Nanobody variants against a Lipirellulaceae DNA primase

The target was DNA primase from Lacipirellulaceae, possibly a single domain of it: MMYYGDNRRLDPIDFKALKAQISIIDLLELFEWQAIKARGDEVRGPCPVHGSSSPTSTIFAVSTSKNAWKCRKCEAGGNQLDLAAHYFDIPRDQCVRVAVALCRELGREIPRIEKRS

The starting nanobody, numbered sequentially and not by an antibody scheme, was: QVQLQESGGGLVQAGGSLRLSCTTSGFTSSIKSMSWFRQAPGEEREFVGAIFLLIGITYYADSVKGRFTISRDNAKNTFYLQMNSLKTEDTAVYYCAAKRKMLGRVYDESSVNYWGQGTQVTVSS

The two are predicted to dock like this:
């Protein structure tokens, strides 16, 4: 995020720190997604994006420790920002909008690159 | 618990404009997205466009992109469909819809929780 207007009161968003504030679990909770199978840090279930035809599908796989996902039907995968881009059908660089909105919804600090006051 | 009421339909000449409104009432804090669908006589209902309320992202069917715009007025609990450059094939009953969940694609009407009663839009040549 850029500085606003004429007084530059807001520091720019620290995108690296923002990514760390939002986990793949946070996105799955936003989607109200429920796992069908779980083994260790891996969970599986119907794809929240293409909307698997079977409620018992395990085509969508998530590693909660790695913040990683894959869906073979969508032929897509990546980290939590890639999931946001895939679900909302937006460029990856616009996924900060999703992360900011989730931080506000969850009451989390939006990290900024600190400057002298 | 959520009521949706469309208004603003009517008769308009091709090339004209019309703005539909959808006023929401009841337990509206549970709504995750708002959308517009339309149905012409003898046809299946089709997706027109939608907005996700948390992040403000909008979506449009290819047939209306560049001509239709969805907007929101939170103070009035109202969603709008601005329809410009109207064509005779836009003639249909337009429905406002609301979803409480984000699972699946926004255009999938099977997950709609609340429907409005519909408002007729007629585009004459």
């Amino acid at each position: 995020m850029m500085y606003y207007g004429d007084n530059r009161r807001l520091d720019p968003i620290d995108f690296k720190a923002l990514k760390a504030q939002i986990s793949i679990i946070d996105l799955l909770e936003l989607f109200e997604w429920q796992a069908i199978k779980a083994r260790g840090d891996e969970v599986r279930g119907p794809c929240p994006v293409h909307g698997s035809s079977s409620p018992t599908s395990t085509i969508f796989a998530v590693s909660t420790s790695k913040n990683a996902w894959k869906c073979r039907k969508c032929e897509a995968g990546g980290n939590q920002l890639d999931l946001a881009a895939h679900y909302f059908d937006i460029p990856r660089d616009q996924c900060v909008r999703v992360a900011v909105a989730l931080c506000r919804e969850l009451g989390r600090e939006i990290p900024r690159i600190e400057k002298r006051s | 618990q959520v009521q949706l009421q469309e208004s603003g339909g009517g008769l308009v000449q091709a090339g004209g404009s019309l703005r539909l409104s959808c006023t929401t009432s009841g337990f509206t804090s549970s709504i995750k997205s708002m959308s517009w669908f339309r149905q012409a006589p003898g046809e299946e209902r089709e997706f027109v466009g939608a907005i996700f309320l948390l992040i403000g992202i909008t979506y449009y069917a290819d047939s209306v992109k560049g001509r239709f715009t969805i907007s929101r007025d939170n103070a009035k609990n109202t969603f709008y469909l601005q329809m410009n450059s109207l064509k005779t094939e836009d003639t249909a009953v337009y429905y406002c819809a609301a979803k409480r969940k984000m699972l699946g694609r926004v255009y999938d009407e099977s997950s709609v929780n609340y429907w409005g009663q519909g408002t007729q839009v007629t585009v004459s040549s």

All structures and effects on binding were computed by a predictive model, not measured.

1. The CDR3 substitution R105L underperformed the starting design in silico by a wide margin. The binder's Arg105 had rested against target Val49 and hydrogen-bonded to the backbone of target His86 and Tyr87. Leucine offers a nonpolar surface but no side-chain hydrogen-bond donors, which may be why the mutant could not be placed reliably on the target.

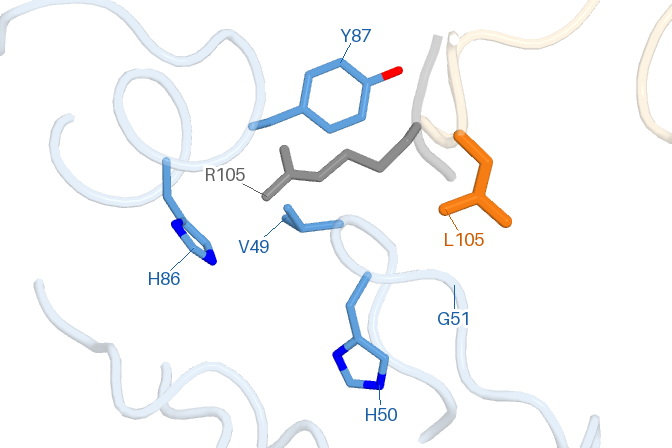
R105L is overlaid on the earlier pose near target Val49, His86 and Tyr87, with the old side chain gray, the new one orange and target residues blue. Dashes in these pictures mark polar contacts in a single prediction; the description keeps to bonds found in a majority of the models.

2. With I55T in CDR2, the nanobody greatly underperformed the starting design in silico. Its Ile55 had packed against target Phe88 and Val98 and made a backbone hydrogen bond to Arg97. No dependable pose emerged with threonine, which is smaller and more polar and probably suited this hydrophobic patch poorly.

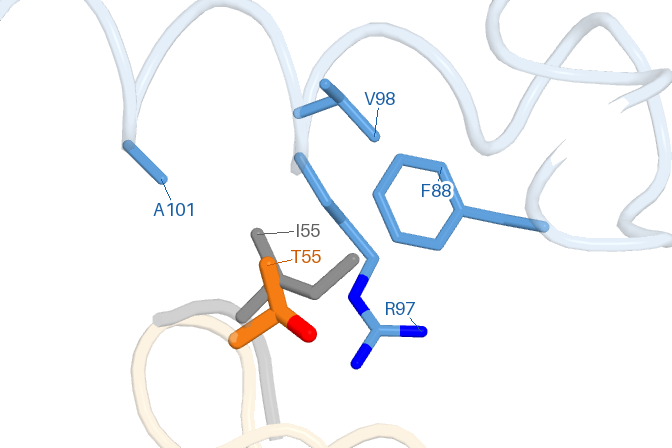
I55T is overlaid on the earlier pose beside target Phe88, Arg97, Val98 and Ala101.

3. The CDR3 mutant L103D also fell far below the starting design in silico. Binder Leu103 had nestled against target Phe31, Trp33 and Pro48. The mutant's placement was uncertain, but burying a charged carboxylate among these nonpolar rings would be expected to be costly.

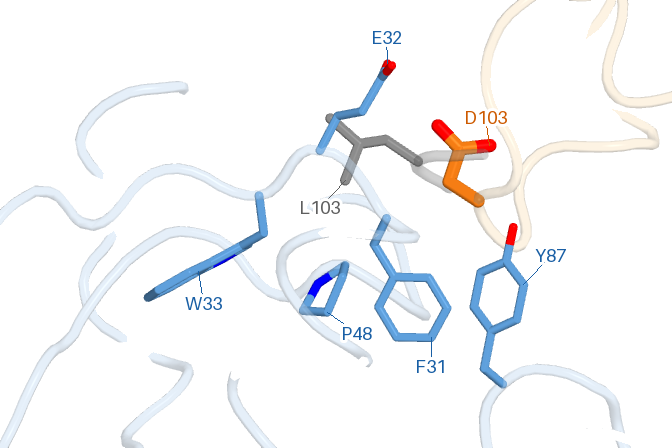
L103D is overlaid on the earlier pose near target Phe31, Trp33 and Pro48.

4. Combining I57V in CDR2 with R100L in CDR3 gave a mutant that badly underperformed the starting design in silico. Binder Ile57 had contacted target Phe88 and Ile90, whereas binder Arg100 had only grazed target Glu32. Shortening the first side chain or removing the second's charge could have mattered, but the two were not tested separately and no reliable pose was found.

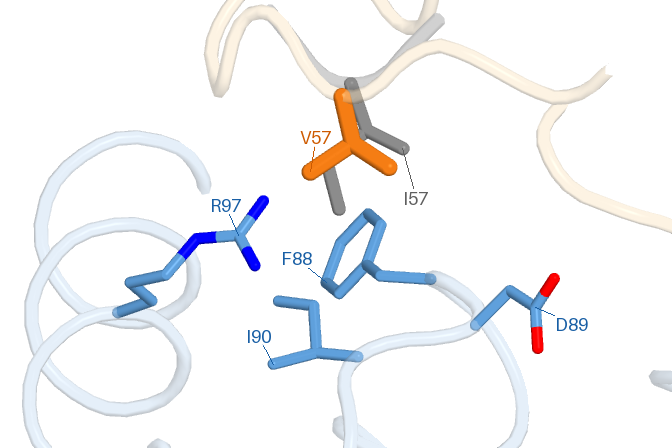
I57V is shown with target Phe88, Asp89, Ile90 and Arg97.

5. In silico, the CDR3 substitution R105M underperformed the starting design severely. Methionine is long and flexible like arginine, yet its side chain cannot donate hydrogen bonds to the backbone of target His86 and Tyr87. The mutant had no well-defined pose, suggesting that reach alone was not enough here.

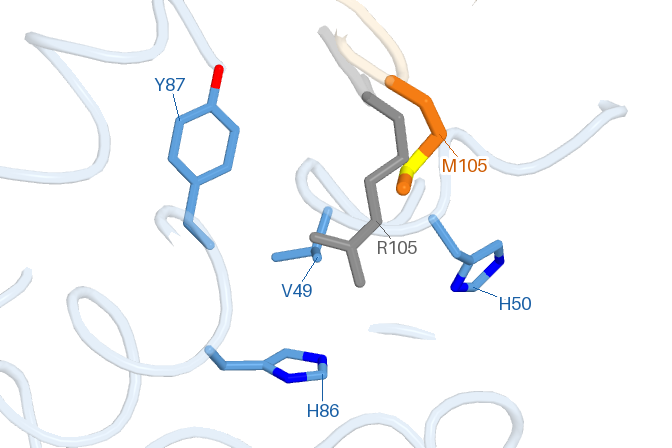
R105M is overlaid on the earlier pose beside target Val49, His50, His86 and Tyr87.

6. The mutant carrying Y59L in CDR2 and R105T in CDR3 underperformed the starting design in silico. Leucine lacks the hydroxyl with which binder Tyr59 had bonded to the backbone of target Phe88, and threonine is probably too short to replace the bonds of binder Arg105. The complex could not be modelled with confidence, and either substitution may have been responsible.

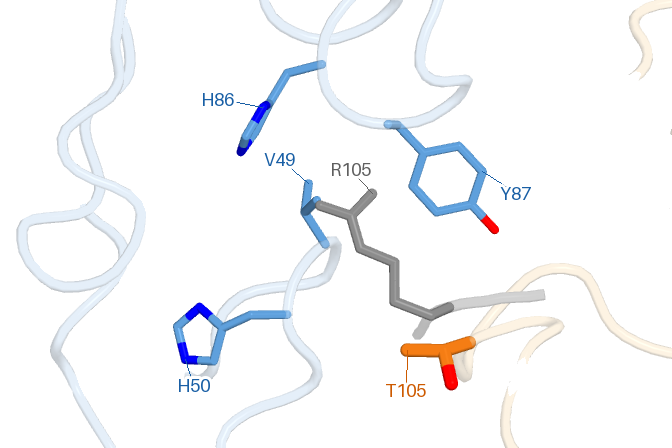
R105T is shown with target Val49, His50, His86 and Tyr87.

7. Together, I55F in CDR2 and R105N in CDR3 greatly underperformed the starting design in silico. No trustworthy pose showed how the phenylalanine met target Phe88 and Val98. Every earlier mutant lacking binder Arg105 had fared poorly, so the short asparagine could account for the result, leaving the effect of phenylalanine unresolved.

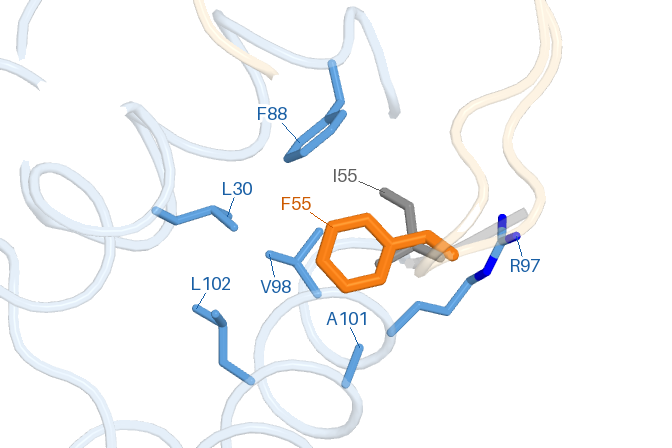
I55F is overlaid on the earlier pose near target Leu30, Phe88, Val98, Ala101 and Leu102.

8. The CDR3 substitution M102I left the nanobody far behind the starting design in silico. Binder Met102 had lain against target Leu30, Phe31, Tyr87 and Phe88, with its backbone hydrogen-bonded to Tyr87. Isoleucine is also hydrophobic, but it is shorter and branches close to the backbone. Although the mutant's pose was unresolved, the result suggested that shape mattered at this site.

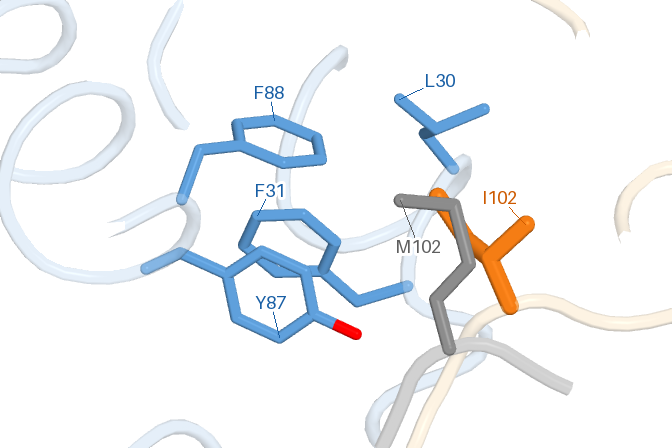
M102I is shown with target Leu30, Phe31, Tyr87 and Phe88.

9. G104A, in CDR3, underperformed the starting design in silico. Binder Gly104 had formed a backbone-to-backbone hydrogen bond with target Pro48, and the alanine mutant had no convincing placement. An added methyl group may have crowded this close approach or disfavored a loop conformation open to glycine.

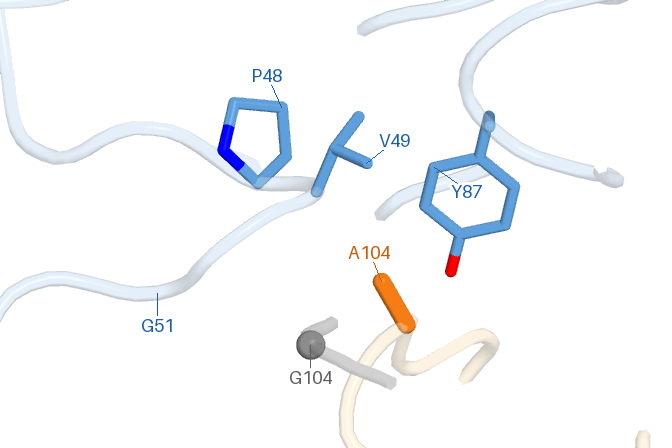
G104A is shown with target Pro48, Val49, Gly51 and Tyr87.

10. The CDR2 mutant G56D outperformed the starting design in silico and became the best design so far. Binder Gly56 had made no persistent contact, and the aspartate only brushed target Arg97, while the backbone hydrogen bond from binder Ile55 to that arginine disappeared. Attraction between opposite charges may have helped, but so slight a contact did not clearly explain the gain.

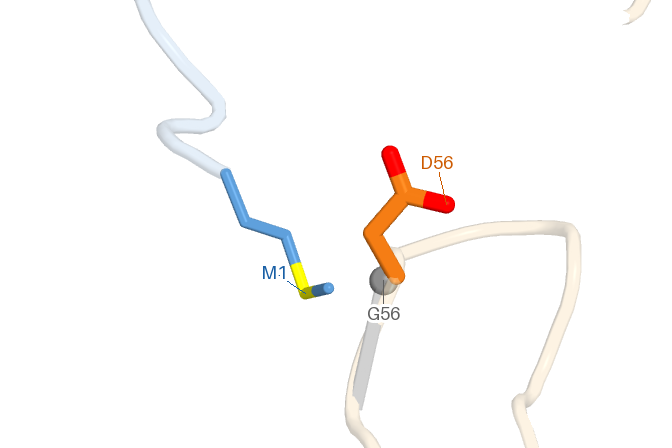
G56D is shown with target Met1.

11. Adding I55F in CDR2 and R100I in CDR3 produced a mutant that outperformed the G56D design in silico, and both were carried forward. Binder Phe55 kept isoleucine's contacts with target Phe88, Val98 and Ala101 and also reached Leu30. Binder Ile100 grazed target Glu32, where arginine had no lasting contact in the preceding design.

Elsewhere, binder Lys32 formed a salt bridge with target Glu32, and binder Arg105 gained contacts with target His86 and Asp89, although binder Phe52 and Leu54 lost some packing. The larger ring may have filled the hydrophobic patch better, but neither substitution could be credited alone. The result also pointed to R105N as the likelier liability in mutant 7.

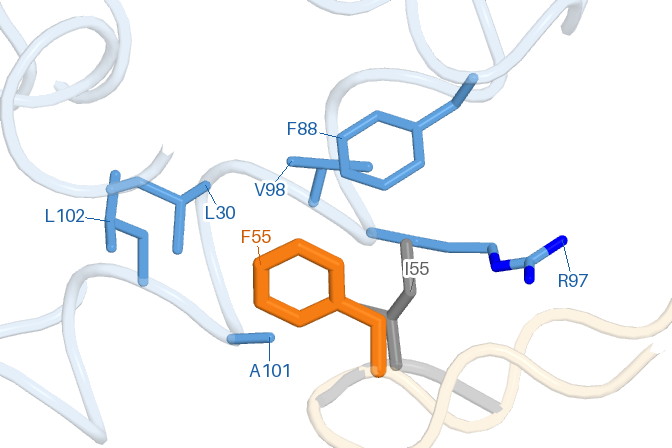
I55F is shown with target Leu30, Phe88, Val98, Ala101 and Leu102.

12. M102Y, in CDR3, underperformed the best design so far by a large margin in silico. Tyrosine retained methionine's contacts with target Leu30, Phe31 and Tyr87 and added Phe88. However, the binder's Lys32 lost its salt bridge, its Phe55 left target Leu30, and its Ile57 left target Phe88. The bulky ring seemed to fit at its neighbors' expense.

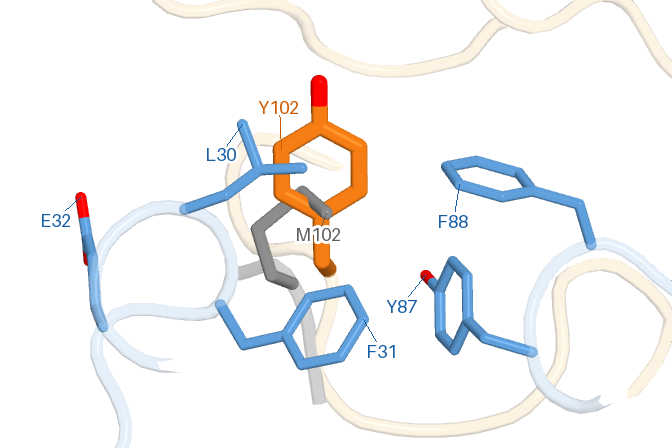
M102Y is shown with target Leu30, Phe31, Glu32, Tyr87 and Phe88.

13. With Y59F in CDR2, the nanobody greatly underperformed the best design so far in silico. Removing the hydroxyl eliminated the hydrogen bond to the backbone of target Phe88 and left the ring in marginal contact with target Asp89. The binder also lost its Lys32 salt bridge, along with Arg105's packing and Tyr107's hydrogen bond to target Asp89. One hydroxyl thus appeared to support a wider polar network.

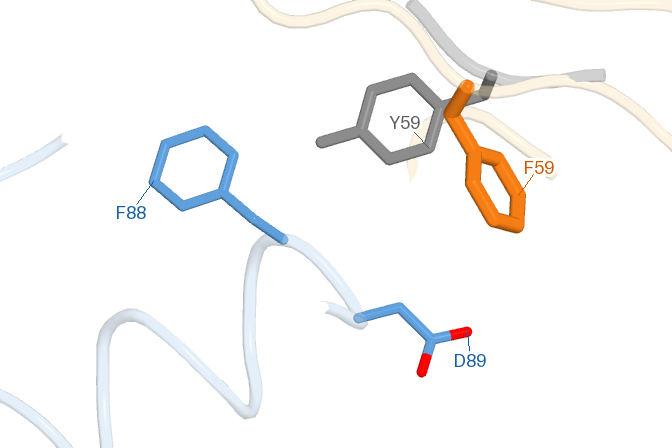
Y59F is shown with target Phe88 and Asp89.

14. In silico, the CDR3 substitution N113D outperformed the best design so far, and it was retained. Neither asparagine nor aspartate touched the target consistently. Elsewhere, binder Phe55, Met102 and Leu103 gained contacts with target Leu102, Glu32 and Pro46, respectively, while binder Arg105 gave up some hydrogen bonding to target Val49 and His86. An indirect effect on the loop was possible, but no direct contact explained the improvement.

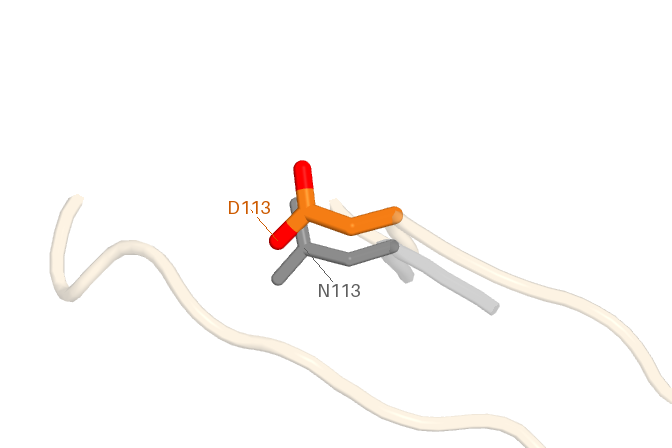
N113D is shown with no target residue close enough to be drawn.

15. The pairing of F55V in CDR2 with G104P in CDR3 underperformed the best design so far in silico. Valine still met target Phe88 and Val98 but no longer reached Leu30, Ala101 or Leu102. Proline, which is rigid and has no backbone amide hydrogen, lost glycine's hydrogen bonds to target Pro48 and Tyr87. The pose shifted, restoring some packing by binder Phe52 and Leu54 but breaking the salt bridge of binder Lys32. Either substitution could have caused the decline.

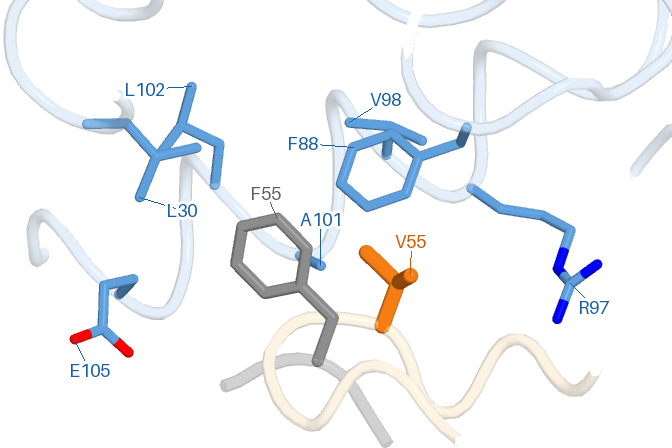
F55V is shown with target Leu30, Phe88, Val98, Ala101 and Leu102.

16. The CDR3 substitutions Y107L and S111T together underperformed the best design so far heavily in silico. Leucine stayed against target Asp89 but lacked tyrosine's hydrogen bond to it, and threonine lost serine's glancing contact with target Ser52. Binder Arg105 regained some hydrogen bonds, but binder Tyr59 lost its bond to target Phe88. The missing hydroxyl at position 107 was a plausible cause, though it was not tested alone.

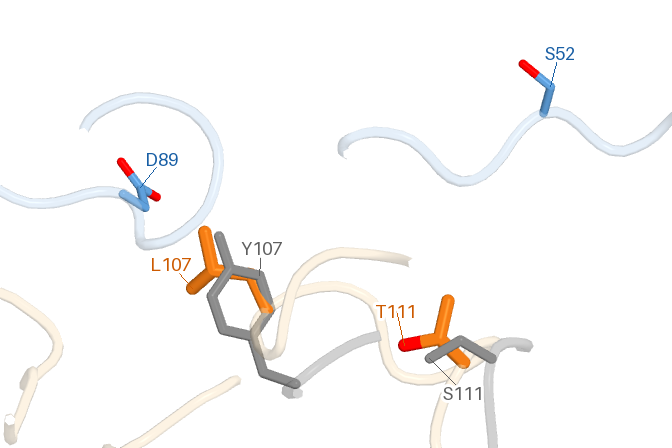
Y107L and S111T are shown with target Ser52 and Asp89.

The best design overall carried I55F, G56D, R100I and N113D. It far outperformed the starting design in silico, and its interface was predicted with confidence. Its sequence was: QVQLQESGGGLVQAGGSLRLSCTTSGFTSSIKSMSWFRQAPGEEREFVGAIFLLFDITYYADSVKGRFTISRDNAKNTFYLQMNSLKTEDTAVYYCAAKIKMLGRVYDESSVDYWGQGTQVTVSS

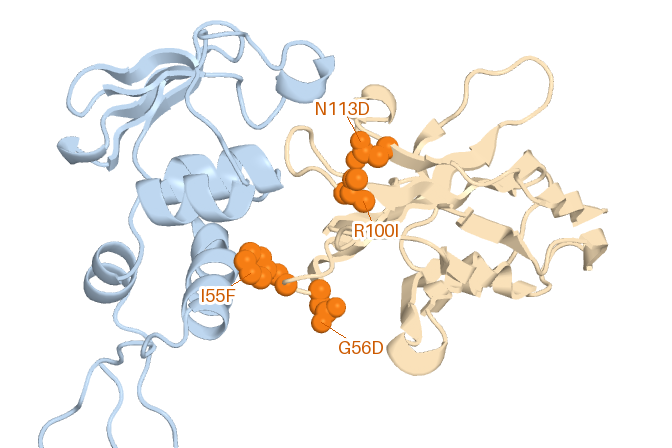
The final complex is shown with the target pale blue, the binder pale orange and the side chains that differ from the start as orange spheres.

Against this target, the predictions favored well-fitted hydrophobic side chains supported by hydrogen bonds to the target's backbone. In CDR2, the best design placed a large nonpolar residue, Phe55, on the patch formed by target Leu30, Phe88, Val98, Ala101 and Leu102, with binder Phe52 and Ile57 also covering Phe88. In CDR3, the predictions preferred flexible, unbranched Met102 against target Leu30, Phe31 and Tyr87, followed by nonpolar Leu103 and compact Gly104 beside target Pro48.

The favored polar anchors were binder Arg105 and Tyr59, which donated hydrogen bonds to the backbone of target His86 through Phe88. Binder Tyr107 and Lys32 paired with target Asp89 and Glu32, though the evidence for their value was less direct. Aspartate was favored at binder positions 56 and 113 for reasons the contacts left unclear. The predictions argued against replacing Arg105, removing the Tyr59 hydroxyl, enlarging Gly104, putting a branched or aromatic residue at 102, or introducing a small polar residue at 55 or an acidic one at 103.